Side-chain swaps in a minibinder against a UVR domain-containing protein

Target sequence: MTDRTRLEQRLAWALHGIRQSWGYADSARQVLDQLADAFPGEVEAAARISHLEGELRSMEFQRDTARAQLRAHIARAERKAERQ

Starting binder sequence: SEELEEIEKDFTLLFSIEEGGFEFYAFLSKDPDSPYFKIYIEDEETGKSVVLQLEFDKSARPPIKELIFELVQPIIDILSAAKNR

The two are predicted to dock like this:
Amino acid sequence: MTDRTRLEQRLAWALHGIRQSWGYADSARQVLDQLADAFPGEVEAAARISHLEGELRSMEFQRDTARAQLRAHIARAERKAERQ
Amino acid sequence: SEELEEIEKDFTLLFSIEEGGFEFYAFLSKDPDSPYFKIYIEDEETGKSVVLQLEFDKSARPPIKELIFELVQPIIDILSAAKNR
Repeated sequence: MTDRTRLEQRLAWALHGIRQSWGYADSARQVLDQLADAFPGEVEAAARISHLEGELRSMEFQRDTARAQLRAHIARAERKAERQ
Repeated sequence: SEELEEIEKDFTLLFSIEEGGFEFYAFLSKDPDSPYFKIYIEDEETGKSVVLQLEFDKSARPPIKELIFELVQPIIDILSAAKNR
């Protein structure tokens, strides 16, 4: 079963914008269930794509963090080298 | 379509959008005291459809058309995701 959490969050945010009554998360889930019943392939593909996009963002964050750590290490090494 | 004709008995068409092989029709209740609106979605190739019925909070302010459009956009994005990638 593909995780639909990101799709639910997007719909919940839109429902909050129209001031949907209490239970925005439940309403988003109900909308997504109705969409999935009528268009199961499309909803499944969207959820998979959203999941992969989230994984890519996580990997990019990890890469950027590692690069920042490397730059800091190099800067410390350069300062040390400037001392005789 | 018979489903669209049935909806139009009690609801007024606000706008329609064609995107990604789907048609979206947004409807507002003709009863000014009703908080309900509907979104009719049809796959152009298969004819499959769904009707979503949702309600505004009674404190919702104009422009209601823009608010409904903001909900339709993420639905378009979901249904079109594989075609846009």

All structures and binding effects here are computed, and only experiments could confirm them.

1. Q: What do Phe37Tyr, Leu79Phe and Ala82Asn do to the starting binder? A: Predicted affinity is lower. In the binder's second helix, Phe79 keeps leucine's contact with target Phe39 and adds Leu35 and Glu42. However, the more polar Tyr37, on the third strand, loses target Ile18, and Asn82 loses alanine's light touch on target Ala45 and Ile49. No swap can be blamed individually, and the starting design remains the current lead.

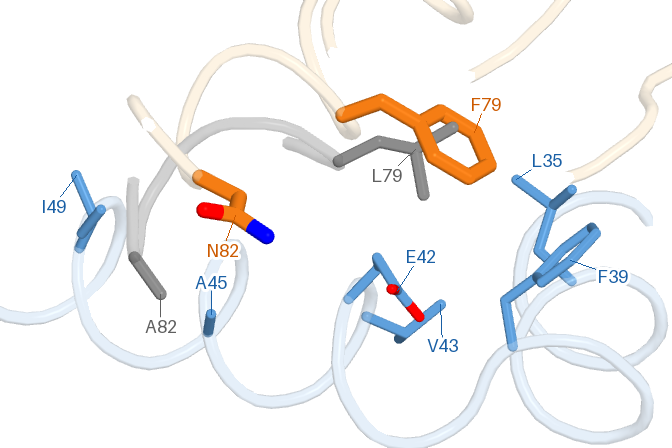
Leu79Phe and Ala82Asn near target Leu35, Phe39, Glu42, Ala45 and Ile49, with old side chains gray, new ones orange and target residues blue. Each close-up shows one of several predicted models, with close polar atoms joined by dashes; only those that persist from model to model count as bonds in the text.

2. Q: What about Leu79Lys alone? A: The modelled interface deteriorates sharply, leaving no reliable binding pose. Leucine rests against target Phe39, and a charged side chain probably suits this hydrophobic spot poorly. Leu79 stays.

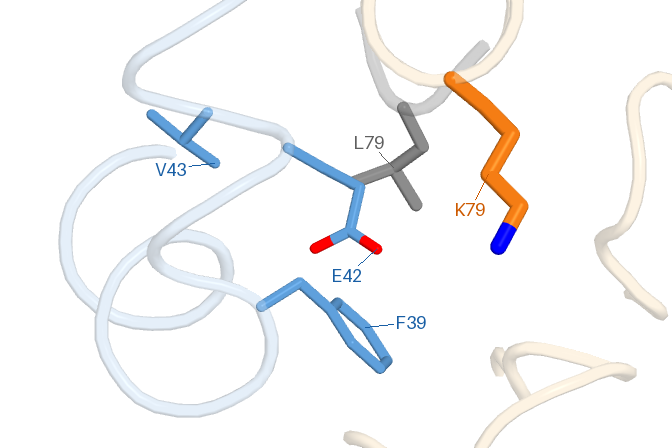
Leu79Lys, overlaid on the earlier pose, near target Phe39, Glu42 and Val43.

3. Q: How does the loop swap Ala60Leu fare? A: Predicted affinity is essentially unchanged. Leucine presses against target Ile18 and Arg19, which alanine only grazes, but binder Phe56 loses Ile18. The changes may cancel, and the swap is not kept.

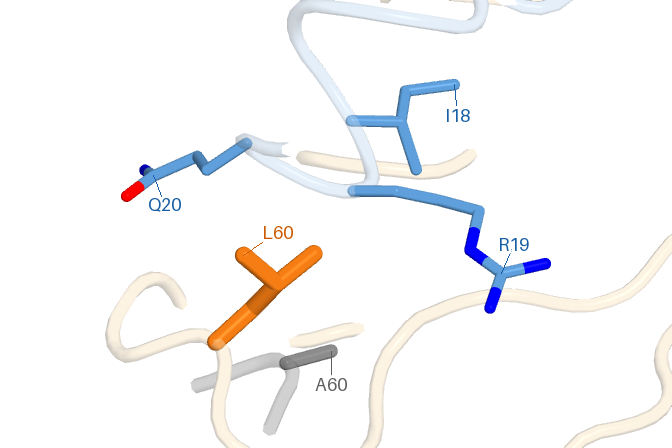
Ala60Leu beside target Ile18, Arg19 and Gln20.

4. Q: What follows from reversing a charge in the second helix with Glu70Arg? A: The modelled interface is about as good as before. Either side chain merely brushes target Ala14, so charge seems unimportant here. Glu70 stays.

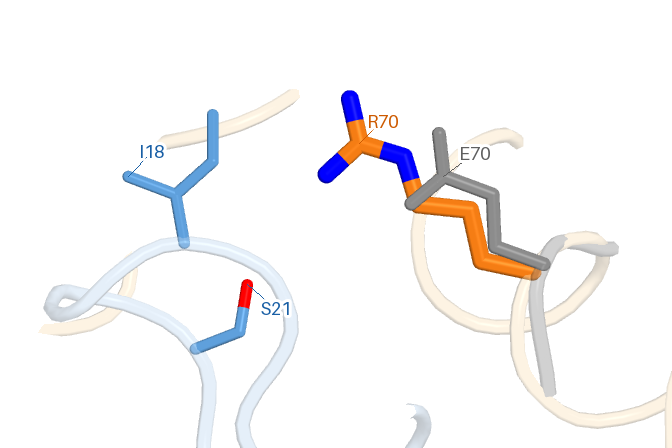
Glu70Arg with target Ile18 and Ser21.

5. Q: What happens with Val51Thr, Phe56Tyr and Arg85Gln? A: Together they are expected to enhance affinity. At the binder's C-terminus, Gln85 settles against target Ile49, where arginine has no stable contact; a neutral side chain may sit more easily by that hydrophobic residue. Binder Ile78 also gains target Val43. Thr51, like valine, only skims target Gln34, and Tyr56 touches target Ile18 less than phenylalanine does. The credit cannot be divided, and all three enter the current lead.

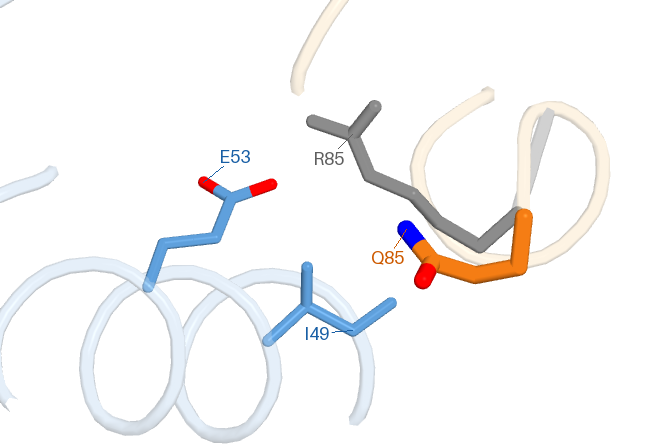
Arg85Gln near target Ile49 and Glu53.

6. Q: What does Asp77Glu do in the second helix? A: Predicted affinity barely moves. The longer glutamate forms a salt bridge with target Arg10, whereas aspartate makes no lasting contact. Exposed ion pairs compete with water, which may explain the lack of gain. The swap is set aside.

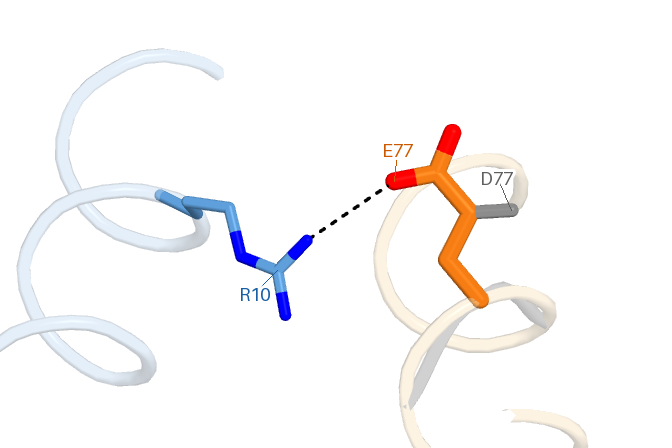
Asp77Glu with target Arg10.

7. Q: How does the second helix respond to Leu71Asp, Ile78Tyr and Leu79Gln? A: The modelled interface deteriorates severely, with no dependable pose. In the current lead, Leu71 covers target Ala14, Leu15 and Ile18; Ile78 covers target Leu7, Leu11, Val43 and Ala46; and Leu79 meets target Phe39. Added charge, bulk and polarity probably disrupt this hydrophobic face. None is kept.

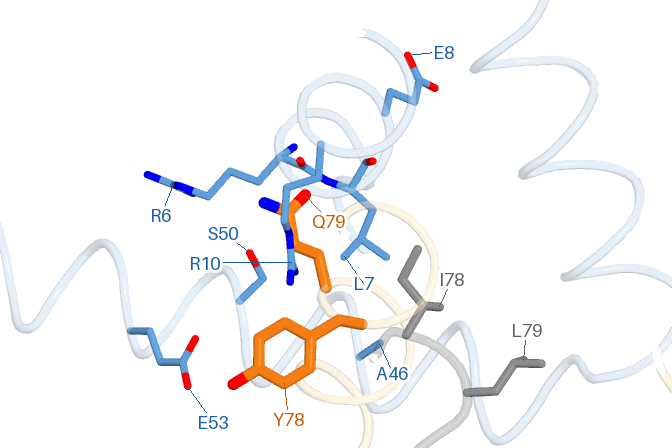
Ile78Tyr and Leu79Gln, overlaid on the earlier pose, with target Leu7, Arg10 and Ala46.

8. Q: What comes of Phe37Glu, Ser49Val and Gln85Lys? A: Predicted affinity is much lower. Glu37 gives up target Ile18, Lys85 gives up target Ile49, and Val49, on the fourth strand, barely reaches target Ala38. Binder Asp57 also loses its backbone hydrogen bond to target Ile18. Placing charges at two hydrophobic contacts is a plausible cause, and the set is dropped.

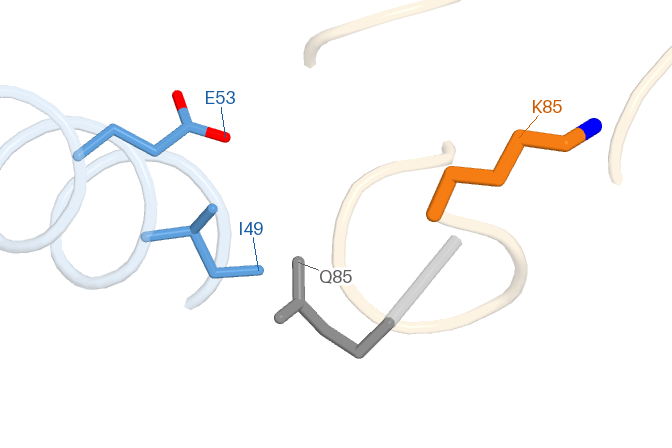
Gln85Lys near target Ile49 and Glu53.

9. Q: And Ile41Lys, Leu71Lys and Gln85Glu? A: These are expected to reduce affinity greatly. The binder shifts position. Lys41, on the third strand, still lies against target Phe39. Lys71 retains target Leu15 and hydrogen-bonds to its backbone, but loses Ala14 and Ile18. Glu85 trades target Ile49 for a salt bridge with Arg48. The new polar bonds apparently cannot repay the lost packing, so the current lead stands.

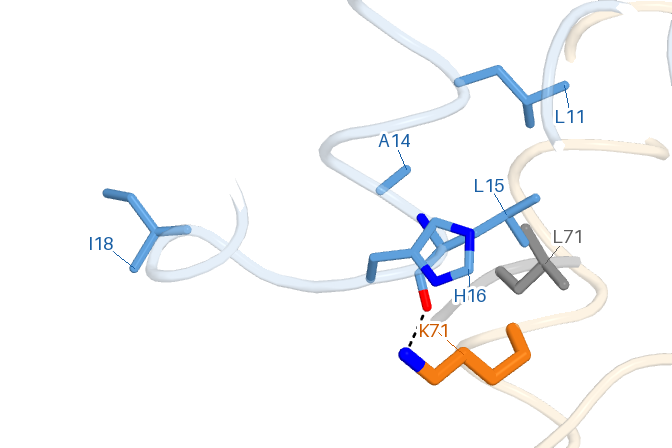
Leu71Lys among target Ala14, Leu15 and Ile18.

10. Q: What is the effect of Asp43Asn on the third strand? A: Predicted affinity holds level. Aspartate sits near the like charge of target Glu42, while neutral asparagine rests on target Phe39. Any repulsion seems to cost little, and Asp43 stays.

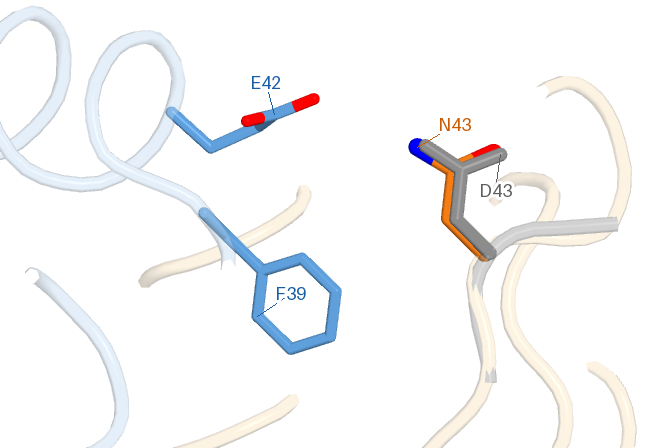
Asp43Asn beside target Phe39 and Glu42.

11. Q: How do Glu55Asp, Leu67Tyr and Leu79Ala fare? A: The modelled interface deteriorates markedly. Asp55, on the fourth strand, turns a faint contact with target Arg19 into a salt bridge and a backbone hydrogen bond, and Tyr67 keeps leucine's contact with target Ile18. But little Ala79 loses target Phe39, while binder Phe37 and Asp57 lose their contacts with target Ile18. Those losses probably dominate, and the swaps are discarded.

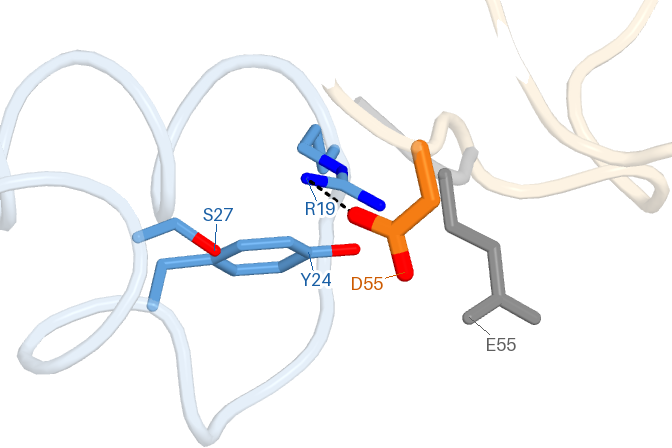
Glu55Asp with target Arg19, Tyr24 and Ser27.

12. Q: What do Phe22Leu, Ser49Thr and Leu79Asp bring? A: Predicted affinity is far lower, and no credible pose emerges. In the current lead, Phe22 on the second strand and Leu79 both lie against target Phe39, which Ser49 just grazes. Given the lysine result, a charge at position 79 is the likeliest cause, though it is not isolated here. Nothing carries forward.

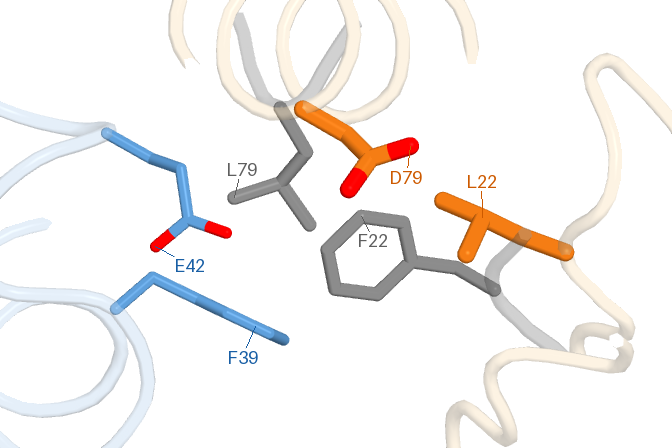
Leu79Asp and Phe22Leu near target Phe39 and Glu42.

13. Q: What does Pro74Thr do within the second helix? A: The modelled interface improves. Threonine keeps proline's contact with target Leu11 and adds Arg10, although a few contacts elsewhere fade. It also restores the backbone NH that proline lacks, which may steady the helix. Thr74 joins the current lead.

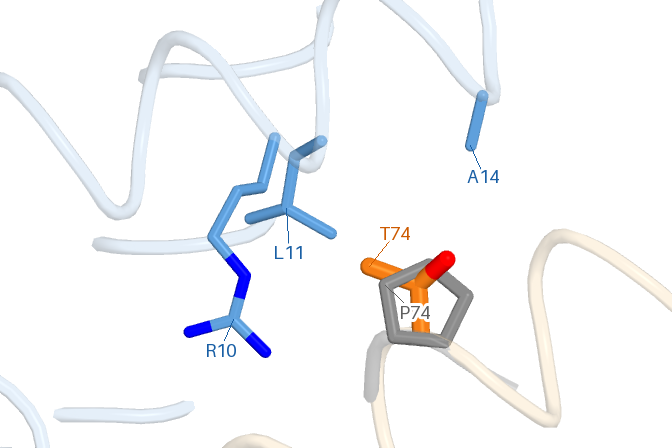
Pro74Thr with target Arg10, Leu11 and Ala14.

14. Q: What happens with Phe22Val, Asp57Glu and Leu79Ile? A: Predicted affinity stays about the same. Val22 loses target Phe39 and Glu42, but Ile79 maintains contact with Phe39. Glu57 preserves the loop's backbone hydrogen bond to target Ile18 and adds contact with Arg19, while binder Lys48 gains a salt bridge to target Glu42. Gains may offset losses, and the set is not adopted.

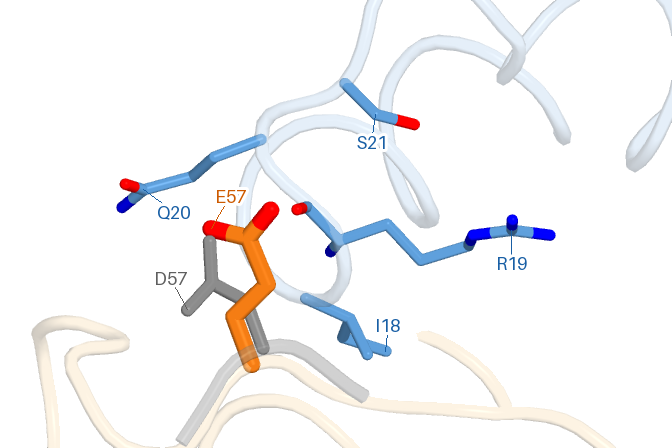
Asp57Glu near target Ile18, Arg19, Gln20 and Ser21.

15. Q: What about Glu70Gly? A: The modelled interface is comparable. Neither residue holds a contact with the target, again suggesting that this position contributes little. Glu70 remains.

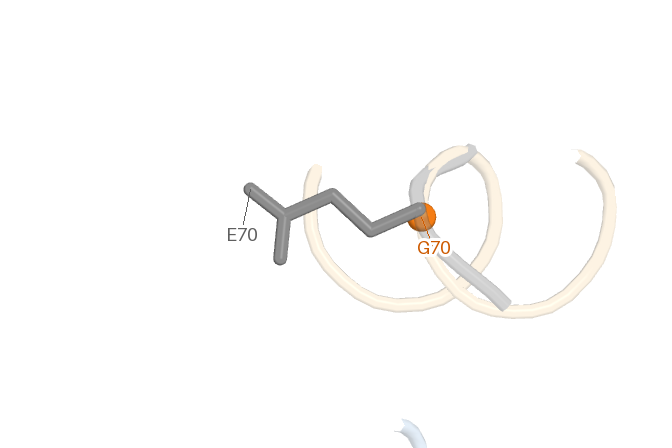
Glu70Gly, with no target residue close enough to draw.

16. Q: How does Phe69Tyr fare in the same helix? A: No real change in affinity is expected. Neither ring engages the target, so the added hydroxyl has no evident partner there. Phe69 stays.

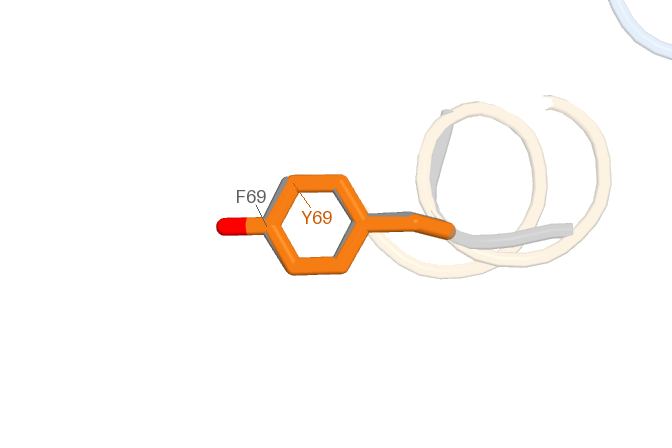
Phe69Tyr, with no target residue near enough to show.

17. Q: What results from Tyr56Trp, Leu71Phe and Asp77Glu? A: Predicted affinity is similar. Phe71 keeps target Leu15 and exchanges Ala14 and Ile18 for Val31, suggesting that another hydrophobic shape can fit. Trp56 remains only lightly engaged, and Glu77 again pairs with target Arg10. The current lead is unchanged.

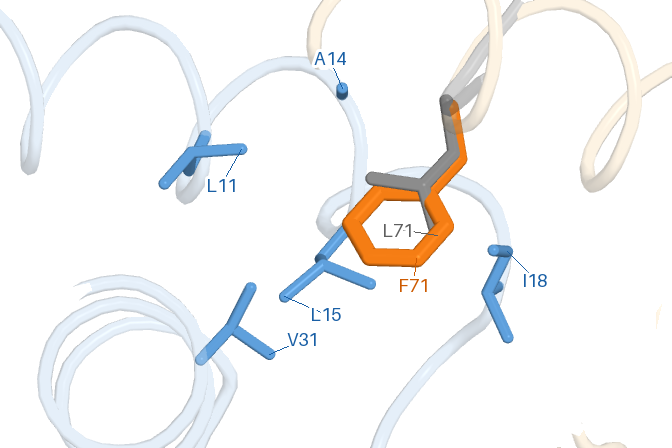
Leu71Phe among target Ala14, Leu15, Ile18 and Val31.

18. Q: What does Asp43Asn do now that Thr74 is present? A: Predicted affinity is again level. Asparagine removes the like-charge pairing with target Glu42 and touches Phe39, without evident benefit. It is not kept.

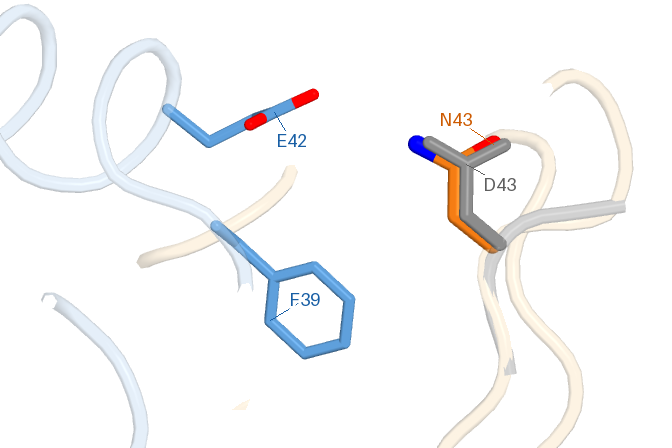
Asp43Asn next to target Phe39 and Glu42.

The best design overall comes from trial 13 and carries Val51Thr, Phe56Tyr, Pro74Thr and Arg85Gln. Its interface is modelled with confidence, and its predicted affinity is much higher than the starting binder's.

Final binder sequence: SEELEEIEKDFTLLFSIEEGGFEFYAFLSKDPDSPYFKIYIEDEETGKSVTLQLEYDKSARPPIKELIFELVQTIIDILSAAKNQ

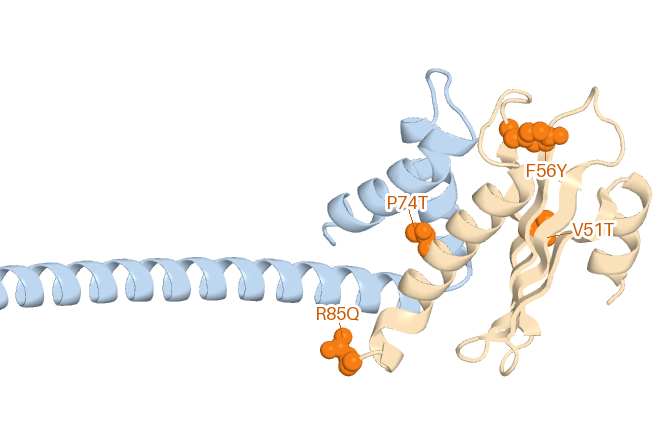
The final complex, with the target pale blue, the binder pale orange and side chains that differ from the start as orange spheres.

Against this target, the predictions favor a continuous hydrophobic face on the binder's second helix: Leu71 against target Ala14, Leu15 and Ile18, Ile75 against target Leu35, Ile78 against target Leu7 and Leu11, and Leu79 against target Phe39. Position 79 appears to need a medium aliphatic side chain, leucine or isoleucine, while position 71 accepts leucine or phenylalanine. On the strands, Phe37 covers target Ile18, and Phe22, Ile41 and Val50 surround target Phe39, though Phe22 can be replaced in at least one combination. Binder Asp57 adds a backbone hydrogen bond to target Ile18.

The predictions also favor threonine over proline at 74 and, as part of a three-swap set, neutral glutamine at 85. They argue against charge at 79 and, on evidence from combined swaps, against charge at 71, polar replacements for Phe37 and shrinking Leu79. Extra salt bridges and changes at 43, 60, 69 or 70 bring no clear predicted gain.